# Reshaping a nanobody against a thioredoxin-dependent peroxiredoxin

The surface this nanobody covers is a patchwork of helices, strands and loops, with acidic side chains lying near a small hydrophobic patch. It belongs to a thioredoxin-dependent peroxiredoxin from Actinomycetes. Every structure and binding verdict here is predicted from a modelled interface, not measured.

Target sequence: MLDPGARLPAFALPDQDGTLVSSTSLAGHWALLWWYPRAGSPGCTIEGQELRDRAEQFRAAGCLIVGLSFDTPEENRAWAEEQGFEFPLLSDVDHSVGRLFGVERAPDDQYAAFPLRVSYLVDPAGVVRRTYAVAGVQDHAVSVLSTLTGLRSP

Starting nanobody: QVQLQESGGGLVQPGGSLRLSCSASGSIFSSSIMGWYRQALGKQRELVANINLVGLPFYIDSVKGRFTISRDNAKNMVYLQMNSLKPEDTAVYFCNARRRPDPIGYKPIYYWGQGTQVTVSS

The predicted pose of the binder on its target:
Amino acid sequence: MLDPGARLPAFALPDQDGTLVSSTSLAGHWALLWWYPRAGSPGCTIEGQELRDRAEQFRAAGCLIVGLSFDTPEENRAWAEEQGFEFPLLSDVDHSVGRLFGVERAPDDQYAAFPLRVSYLVDPAGVVRRTYAVAGVQDHAVSVLSTLTGLRSP
Amino acid sequence: QVQLQESGGGLVQPGGSLRLSCSASGSIFSSSIMGWYRQALGKQRELVANINLVGLPFYIDSVKGRFTISRDNAKNMVYLQMNSLKPEDTAVYFCNARRRPDPIGYKPIYYWGQGTQVTVSS
Repeated sequence: MLDPGARLPAFALPDQDGTLVSSTSLAGHWALLWWYPRAGSPGCTIEGQELRDRAEQFRAAGCLIVGLSFDTPEENRAWAEEQGFEFPLLSDVDHSVGRLFGVERAPDDQYAAFPLRVSYLVDPAGVVRRTYAVAGVQDHAVSVLSTLTGLRSP
Repeated sequence: QVQLQESGGGLVQPGGSLRLSCSASGSIFSSSIMGWYRQALGKQRELVANINLVGLPFYIDSVKGRFTISRDNAKNMVYLQMNSLKPEDTAVYFCNARRRPDPIGYKPIYYWGQGTQVTVSS
């Protein structure tokens, strides 16, 4: 996992709609980079729904929501359309970006096909300000919003 | 102002087929996920199918295997081929363009046609 203070890795990945989203697109914005193990799983769906339901609060706080996983664009798209997710879901099908973010599992792990459930709160300068090993999927969005309020107040 | 124009609705018997067509301005079409929603009498509008910029379709479960969405980027046309029609498919069908001017923004812009009636009745 990346530690607070690390610089955002360079990446360019397709979202569920076929649009290439790059790390440079995030410059000038707070961003929550949300790594989820698998599109459509129950835990990922709860986490995504909590983010979806608070999307206006994130926007008002100047924070983008960007999902990332090893799913294909087609898998992410089906999930986003089913759930009404309007934020981008990026597909890292060769795991190369997940490796840079430190969310790839060991090759002999029985869950090696899936990234770790990790979120990064990144500031407008591209610096990681918080790292979350997410355990409480239903509380994650509220926790990030609370942290954003503290970080944006000098 | 963008206009979406639907055509191809009508009355058919159960098991019949219809093909809906929708035209849009080139600037909106080329930057949009194109799709079809429907609204039955007394119901809320629901997504039926859409097709993204690279030609990947999505269908709701109730139409999967019966409906086919396609887009012709040269003609700025989106089509919905509806086969094996059922009475529950009876609705006004709306063409839709969903555009995201900022690829990482939260607020897509939705453009709607006026709708075309599809009635499936024996």

Residues are numbered sequentially along each chain, not by an antibody scheme. Each round makes swaps in the binding loops (CDRs) of the baseline, the best design so far.

## Round 1: Phe58Tyr

Binder Phe58, in CDR2, rests against target Ala78, Glu81 and Glu82. Placed in the baseline, Phe58Tyr leaves predicted binding about where it was and is not kept. Tyrosine still covers Ala78 and Glu81, suggesting that either ring serves.

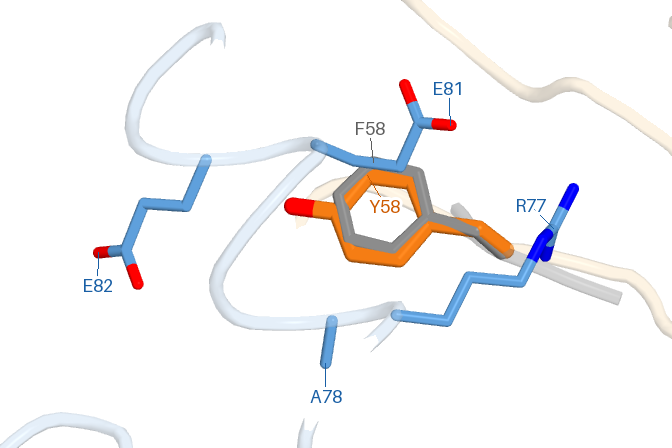
Phe58Tyr, with the old side chain gray, the new one orange, and target Arg77, Ala78, Glu81 and Glu82 blue. In every panel, a dashed line is a polar contact in that particular model; some don't hold up in repeat predictions, and the text doesn't count them.

## Round 2: Arg98Tyr + Arg100His + Pro108Tyr

In CDR3, Arg98 forms a salt bridge with target Glu81, Arg100 hydrogen-bonds to the backbone of target Glu86, and Pro108 leans on Glu86. The variant is predicted to bind far more loosely and is dropped. It has no reliable pose. Removing two positive charges beside acidic residues is a plausible cause, though no swap is isolated.

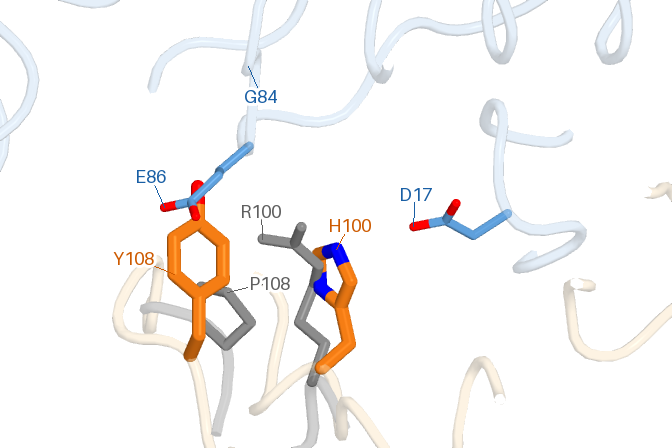
Pro108Tyr and Arg100His laid onto the earlier pose, with target Asp17, Gly84 and Glu86.

## Round 3: Asn50Gly + Asn52Leu

In CDR2, Asn50 hydrogen-bonds to target Arg77 and Glu81, while Asn52 sits against target Asp17 and Arg77. The pair is predicted to weaken binding greatly and is discarded. The binder cannot be placed with confidence, perhaps because neither replacement offers these charged residues a polar side chain.

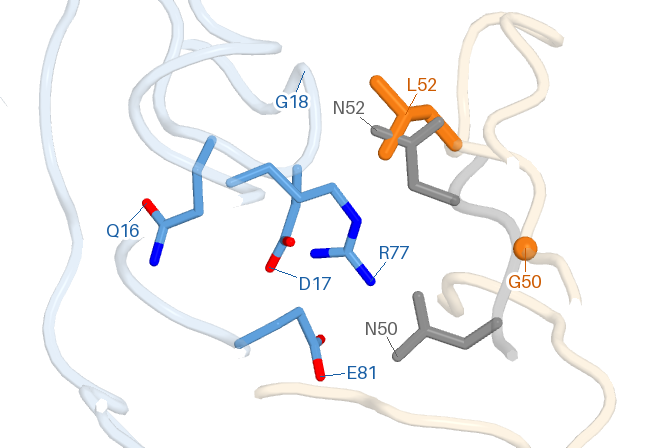
Asn52Leu and Asn50Gly, with target Asp17, Arg77 and Glu81.

## Round 4: Tyr106Arg

Tyr106, in CDR3, touches target Arg59 and Leu64 and hydrogen-bonds to the backbone of target Cys63. If you make Tyr106Arg, predicted binding stays roughly put, and the baseline stands. Arginine finds no lasting partner, but binder Ile104 gains target Pro88, which may compensate.

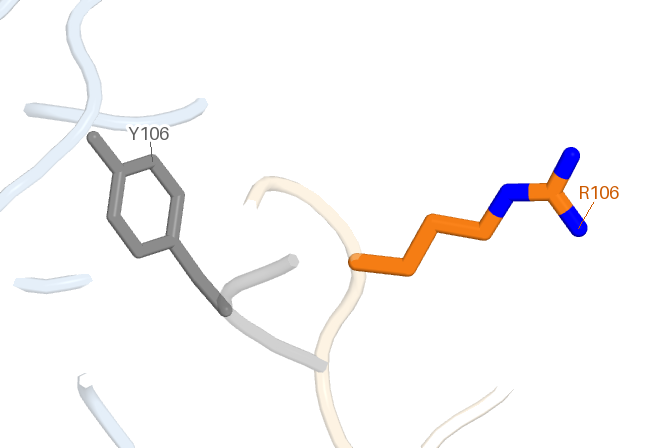
Tyr106Arg, with the old binder laid onto the new pose and no target residue close enough to draw.

## Round 5: Tyr106Glu

The same tyrosine, beside target Arg59, Cys63 and Leu64, now becomes acidic. According to the prediction, this variant binds much like the baseline, so tyrosine stays. Glutamate also makes no stable contact. Tolerance of either charge suggests that this side chain contributes little here.

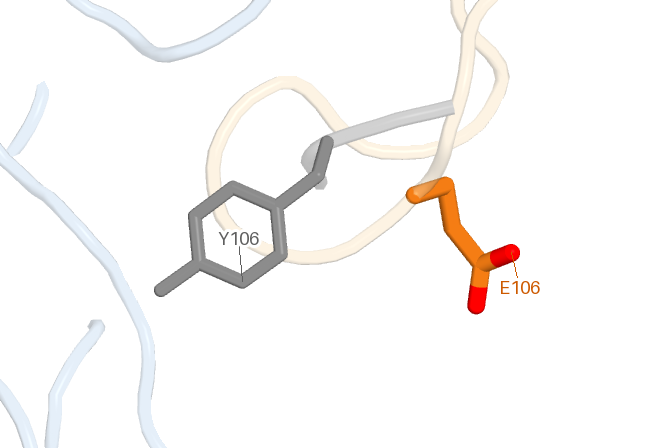
Tyr106Glu, with the old binder laid onto the new pose and no target residue within drawing range.

## Round 6: Leu53Ile + Phe58Tyr + Pro108Tyr

Leu53, in CDR2, has no settled target contact. Binder Phe58 covers target Ala78, Glu81 and Glu82, and binder Pro108 meets target Glu86. Judged against the baseline, the trio improves predicted binding, and all three swaps carry forward.

Ile53 makes a backbone-to-backbone hydrogen bond with target Asp17 and touches Gly18. Tyr108 hydrogen-bonds to Asp17 and, through its own backbone, to Glu86, while binder Arg100 gains a salt bridge to Asp17. Phe58Tyr was neutral alone, so this network around Asp17 is the likelier explanation.

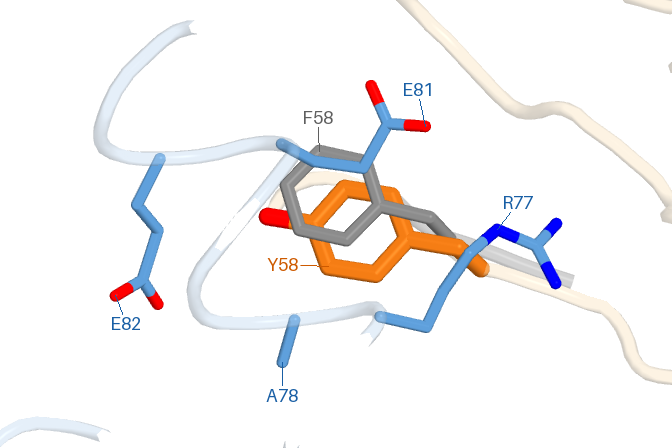
Phe58Tyr, with target Arg77, Ala78, Glu81 and Glu82.

## Round 7: Tyr58Asp + Ile104Thr + Lys107His

Binder Tyr58 lies on target Ala78 and Glu81. In CDR3, Ile104 nestles among target Val21, Ser25, Leu26 and Leu64, and Lys107 grazes target Glu56 and Glu86. Together, the swaps shift predicted binding unfavorably and are dropped.

Asp58 only brushes target Arg77, and Thr104 retains just Leu64. The lost packing probably outweighs a new hydrogen bond from His107 to Glu56.

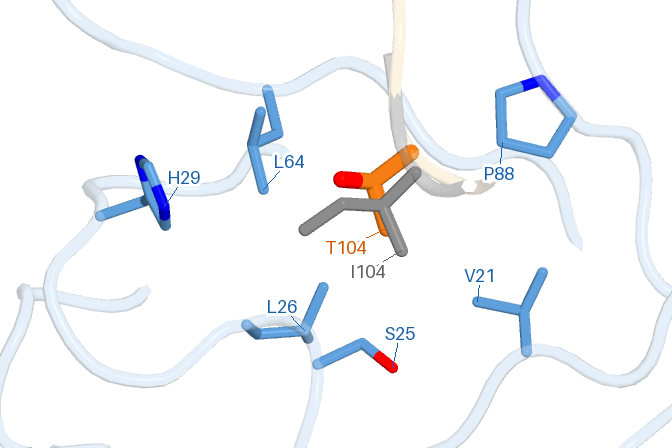
Ile104Thr, with target Val21, Ser25, Leu26 and Leu64.

## Round 8: Arg100Asn

Binder Arg100 now forms salt bridges with target Asp15 and Asp17, bonds to the Glu86 backbone and touches Pro88. With asparagine, the binder is expected to be far looser, so arginine stays.

Asn100 holds none of these contacts, and binder Asn52 and Ile53 lose their hydrogen bonds to target Gln16 and Asp17. A short, neutral side chain apparently cannot span the gap, and the disturbance spreads to CDR2.

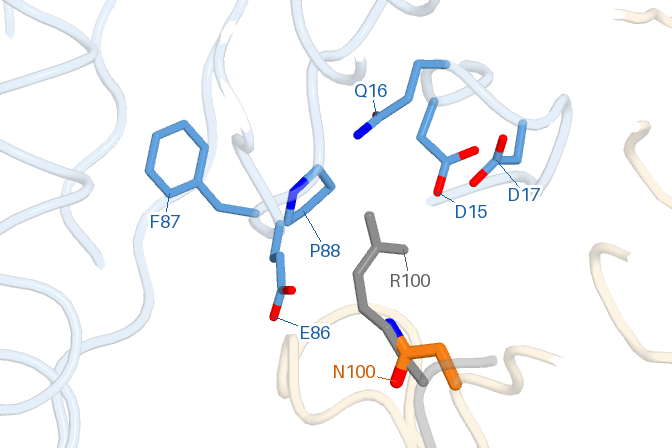
Arg100Asn, with target Asp15, Asp17, Glu86 and Pro88.

## Round 9: Ile33Val + Gly105Tyr

Ile33, in CDR1, contacts target Asp17, while Gly105, in CDR3, skims target Glu86, Phe87 and Pro88. The pair is predicted to strengthen binding and joins the baseline.

Val33 keeps the Asp17 contact and Tyr105 only skims the surface, so their own contacts do not explain the gain. It may be indirect: binder Arg98 adds a salt bridge to Asp17, and binder Tyr106 a hydrogen bond to target Glu56.

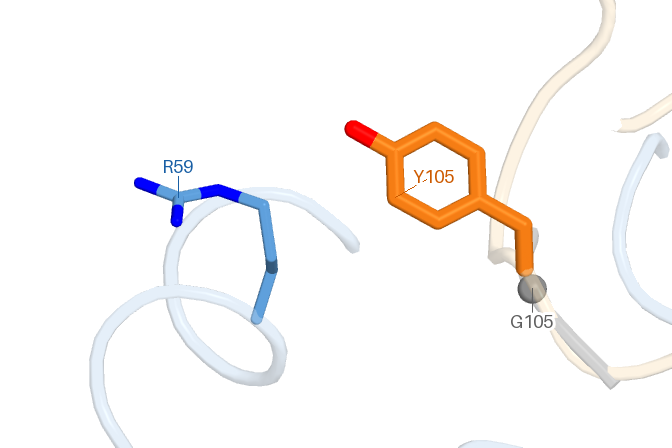
Gly105Tyr, with target Arg59.

## Round 10: Arg98Asn + Lys107Asn

Binder Arg98 bridges target Asp17 and Glu81, close to the like charge of Arg77, and binder Lys107 rests on target Glu86. If you make both swaps, predicted binding falls sharply, and neither is kept. No dependable pose emerges. The lost salt bridges are the leading suspect, although the swaps are not separated.

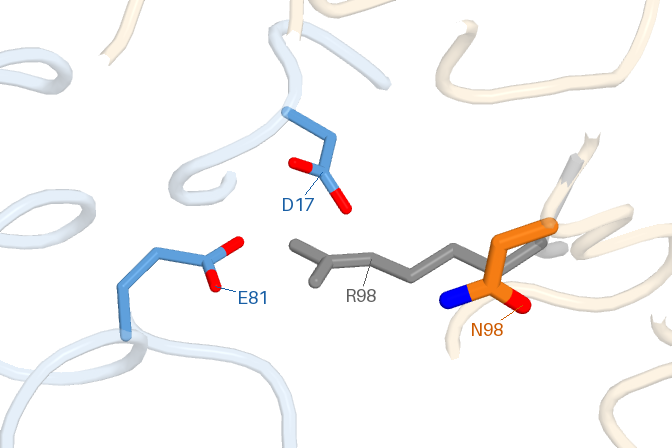
Arg98Asn, with target Asp17 and Glu81.

## Round 11: Tyr58Phe + Arg100Lys

Binder Tyr58 covers target Ala78 and Glu81, and binder Arg100 engages target Asp15, Asp17, Glu86 and Pro88. According to the prediction, the variant binds about as well as the baseline, which stands.

Phe58 preserves the ring packing. Lys100 keeps the bond to the Glu86 backbone but not the salt bridges, so reach and positive charge may matter more than those particular pairings.

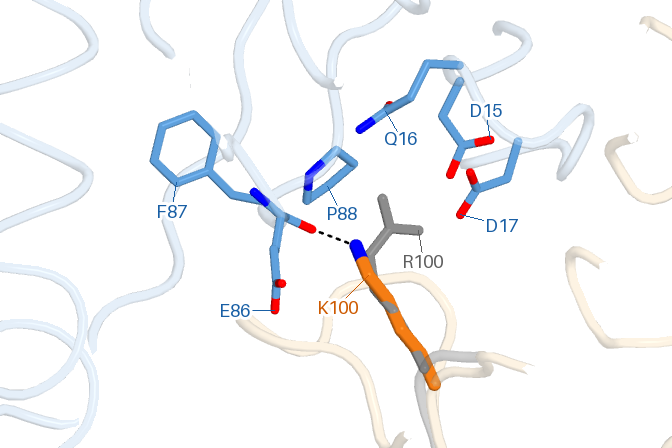
Arg100Lys, with target Asp15, Asp17, Glu86 and Pro88.

## Round 12: Ile104Tyr + Lys107Thr

Binder Ile104 touches target Ser25 and Leu64, and binder Lys107 meets target Glu86. Against the baseline, the pair gives diminished predicted binding and is set aside.

Tyr104 trades Leu64 for target His29, and Thr107 scarcely reaches Glu86. The ring may be too bulky for the hydrophobic patch, but either swap could be responsible.

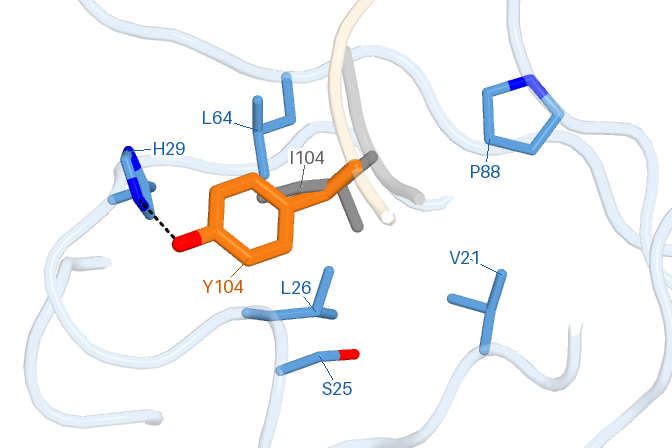
Ile104Tyr, with target Ser25, His29 and Leu64.

## Round 13: Ile104Val + Tyr106Phe

Binder Ile104 again starts on target Ser25 and Leu64. Binder Tyr106 lies against target Ala55 and Arg59 and hydrogen-bonds to Glu56 and the Phe87 backbone. Placed in the baseline, the swaps leave predicted binding about level and are not adopted.

Val104 retains Leu64, while Phe106 keeps the packing and the backbone bond. The tyrosine hydroxyl therefore looks dispensable.

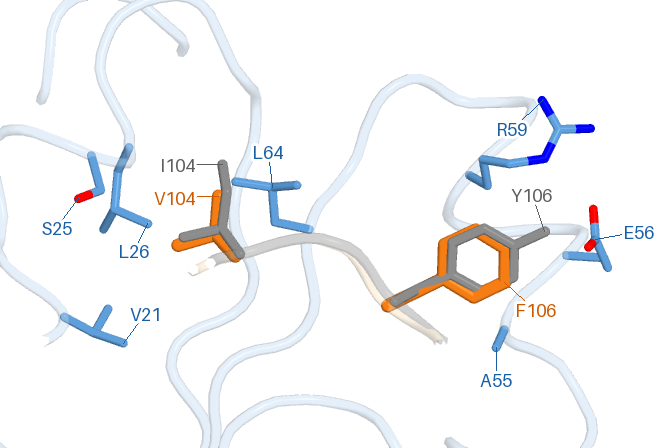
Tyr106Phe and Ile104Val, with target Ser25, Ala55, Glu56, Arg59 and Leu64.

## Round 14: Ile51Val + Lys107Ile

Ile51, in CDR2, just brushes target Arg77, and binder Lys107 lies on target Glu86. The modelled outcome is a looser binder, so the baseline holds.

Val51 behaves much as before, while Ile107 moves onto target Arg59. Binder Tyr108 loses its backbone bond to Glu86, and binder Tyr110 its packing there. This rearrangement of CDR3 may account for the decline.

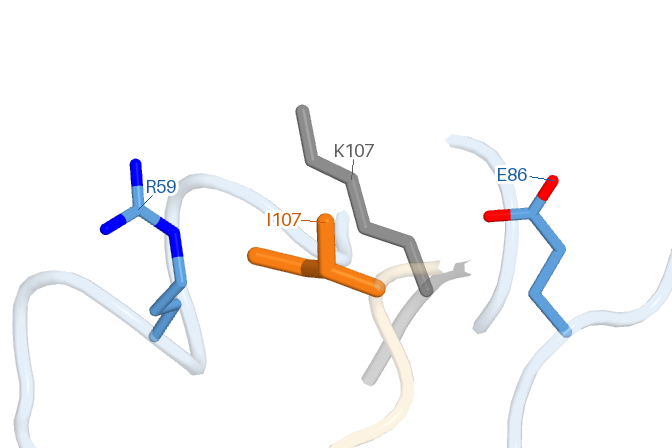
Lys107Ile, with target Arg59 and Glu86.

## Round 15: Arg100Met + Tyr106Asn

Binder Arg100 holds target Asp15, Asp17, Glu86 and Pro88, and binder Tyr106 contacts target Ala55, Glu56, Arg59 and Phe87. The pair is predicted to weaken binding severely and is dropped.

The pose is too uncertain to read. Earlier single swaps point toward position 100, where methionine offers length but neither charge nor a side-chain hydrogen-bond donor.

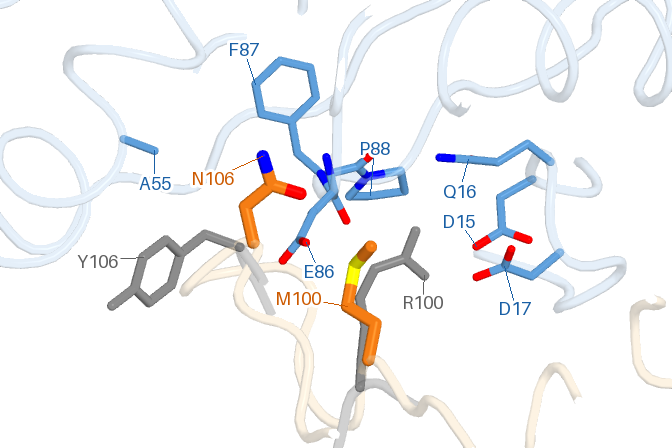
Tyr106Asn and Arg100Met laid onto the earlier pose, with target Asp15, Asp17, Ala55 and Glu86.

## Round 16: Lys107Pro

Binder Lys107, resting on target Glu86, now changes alone. If you make Lys107Pro, predicted binding goes up, and the swap enters the baseline.

Pro107 only grazes target Arg59 and Glu86. Its neighbor Tyr106 gives up target Glu56, settles against target Ile65 and Phe87, and bonds to the Ile65 backbone. Proline restricts backbone motion, so it may favor a loop shape that fits this surface.

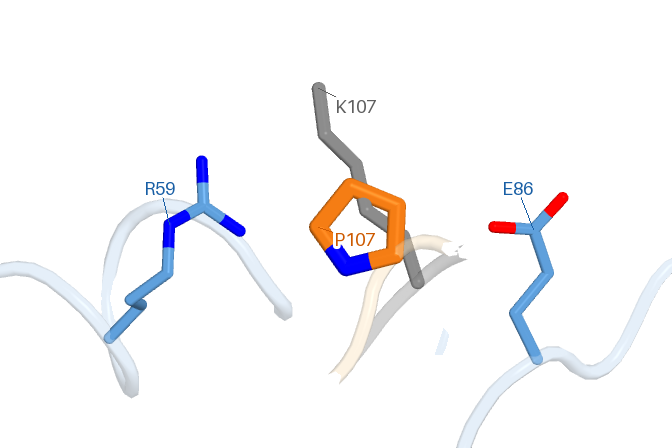
Lys107Pro, with target Arg59 and Glu86.

## Round 17: Val33Tyr

Val33, in CDR1, sits against target Asp17. According to the prediction, Val33Tyr binds far worse than the baseline, so valine stays.

Tyr33 hydrogen-bonds to Asp17 and the target Gln16 backbone and touches Arg77, while binder Asn52 loses its own bond to Gln16. The contacts alone do not explain so large a drop, though the ring may crowd this polar cluster.

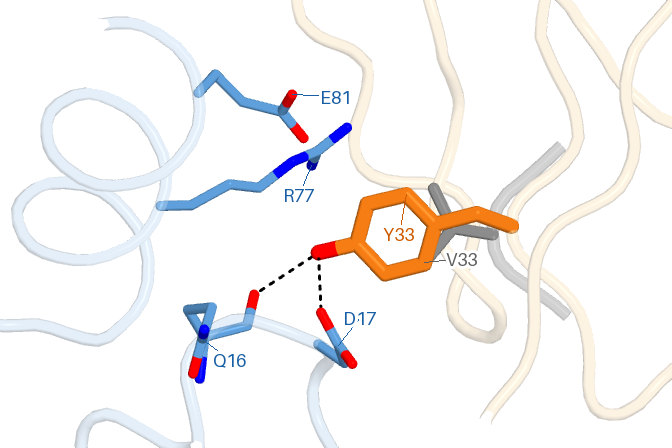
Val33Tyr, with target Gln16, Asp17, Arg77 and Glu81.

## What this target wants from a binder

The best design comes from round 16 and is predicted to bind far better than the start, with a confidently modelled interface. It carries Ile33Val + Leu53Ile + Phe58Tyr + Gly105Tyr + Lys107Pro + Pro108Tyr.

Final nanobody: QVQLQESGGGLVQPGGSLRLSCSASGSIFSSSVMGWYRQALGKQRELVANINIVGLPYYIDSVKGRFTISRDNAKNMVYLQMNSLKPEDTAVYFCNARRRPDPIYYPYIYYWGQGTQVTVSS

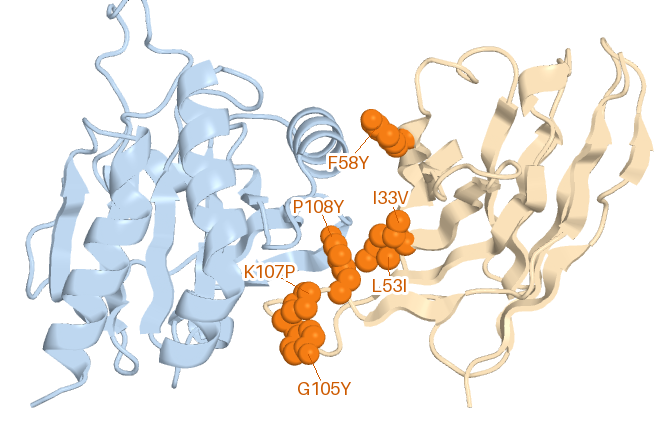
The final complex, with the target pale blue, the binder pale orange and side chains that differ from the start as orange spheres.

The predictions favor a polar network around target Asp17, Glu81 and Glu86. The binder supplies it with Arg98, a long positive side chain at 100 (arginine or lysine), Asn50 and Asn52, the backbone of Ile53, and tyrosines at 108 and 110.

Around that core, they favor an aromatic ring at binder position 58, compact hydrophobic side chains at 33 and 104, and proline at 107. Position 106 tolerates varied side chains, at least before that proline is present. Several of these preferences rest on combined swaps and remain tentative.

The changes to avoid, by these predictions, are removing the positive charge at 98 or 100, replacing both CDR2 asparagines with nonpolar residues, and putting a bulky ring at 33 or, probably, 104.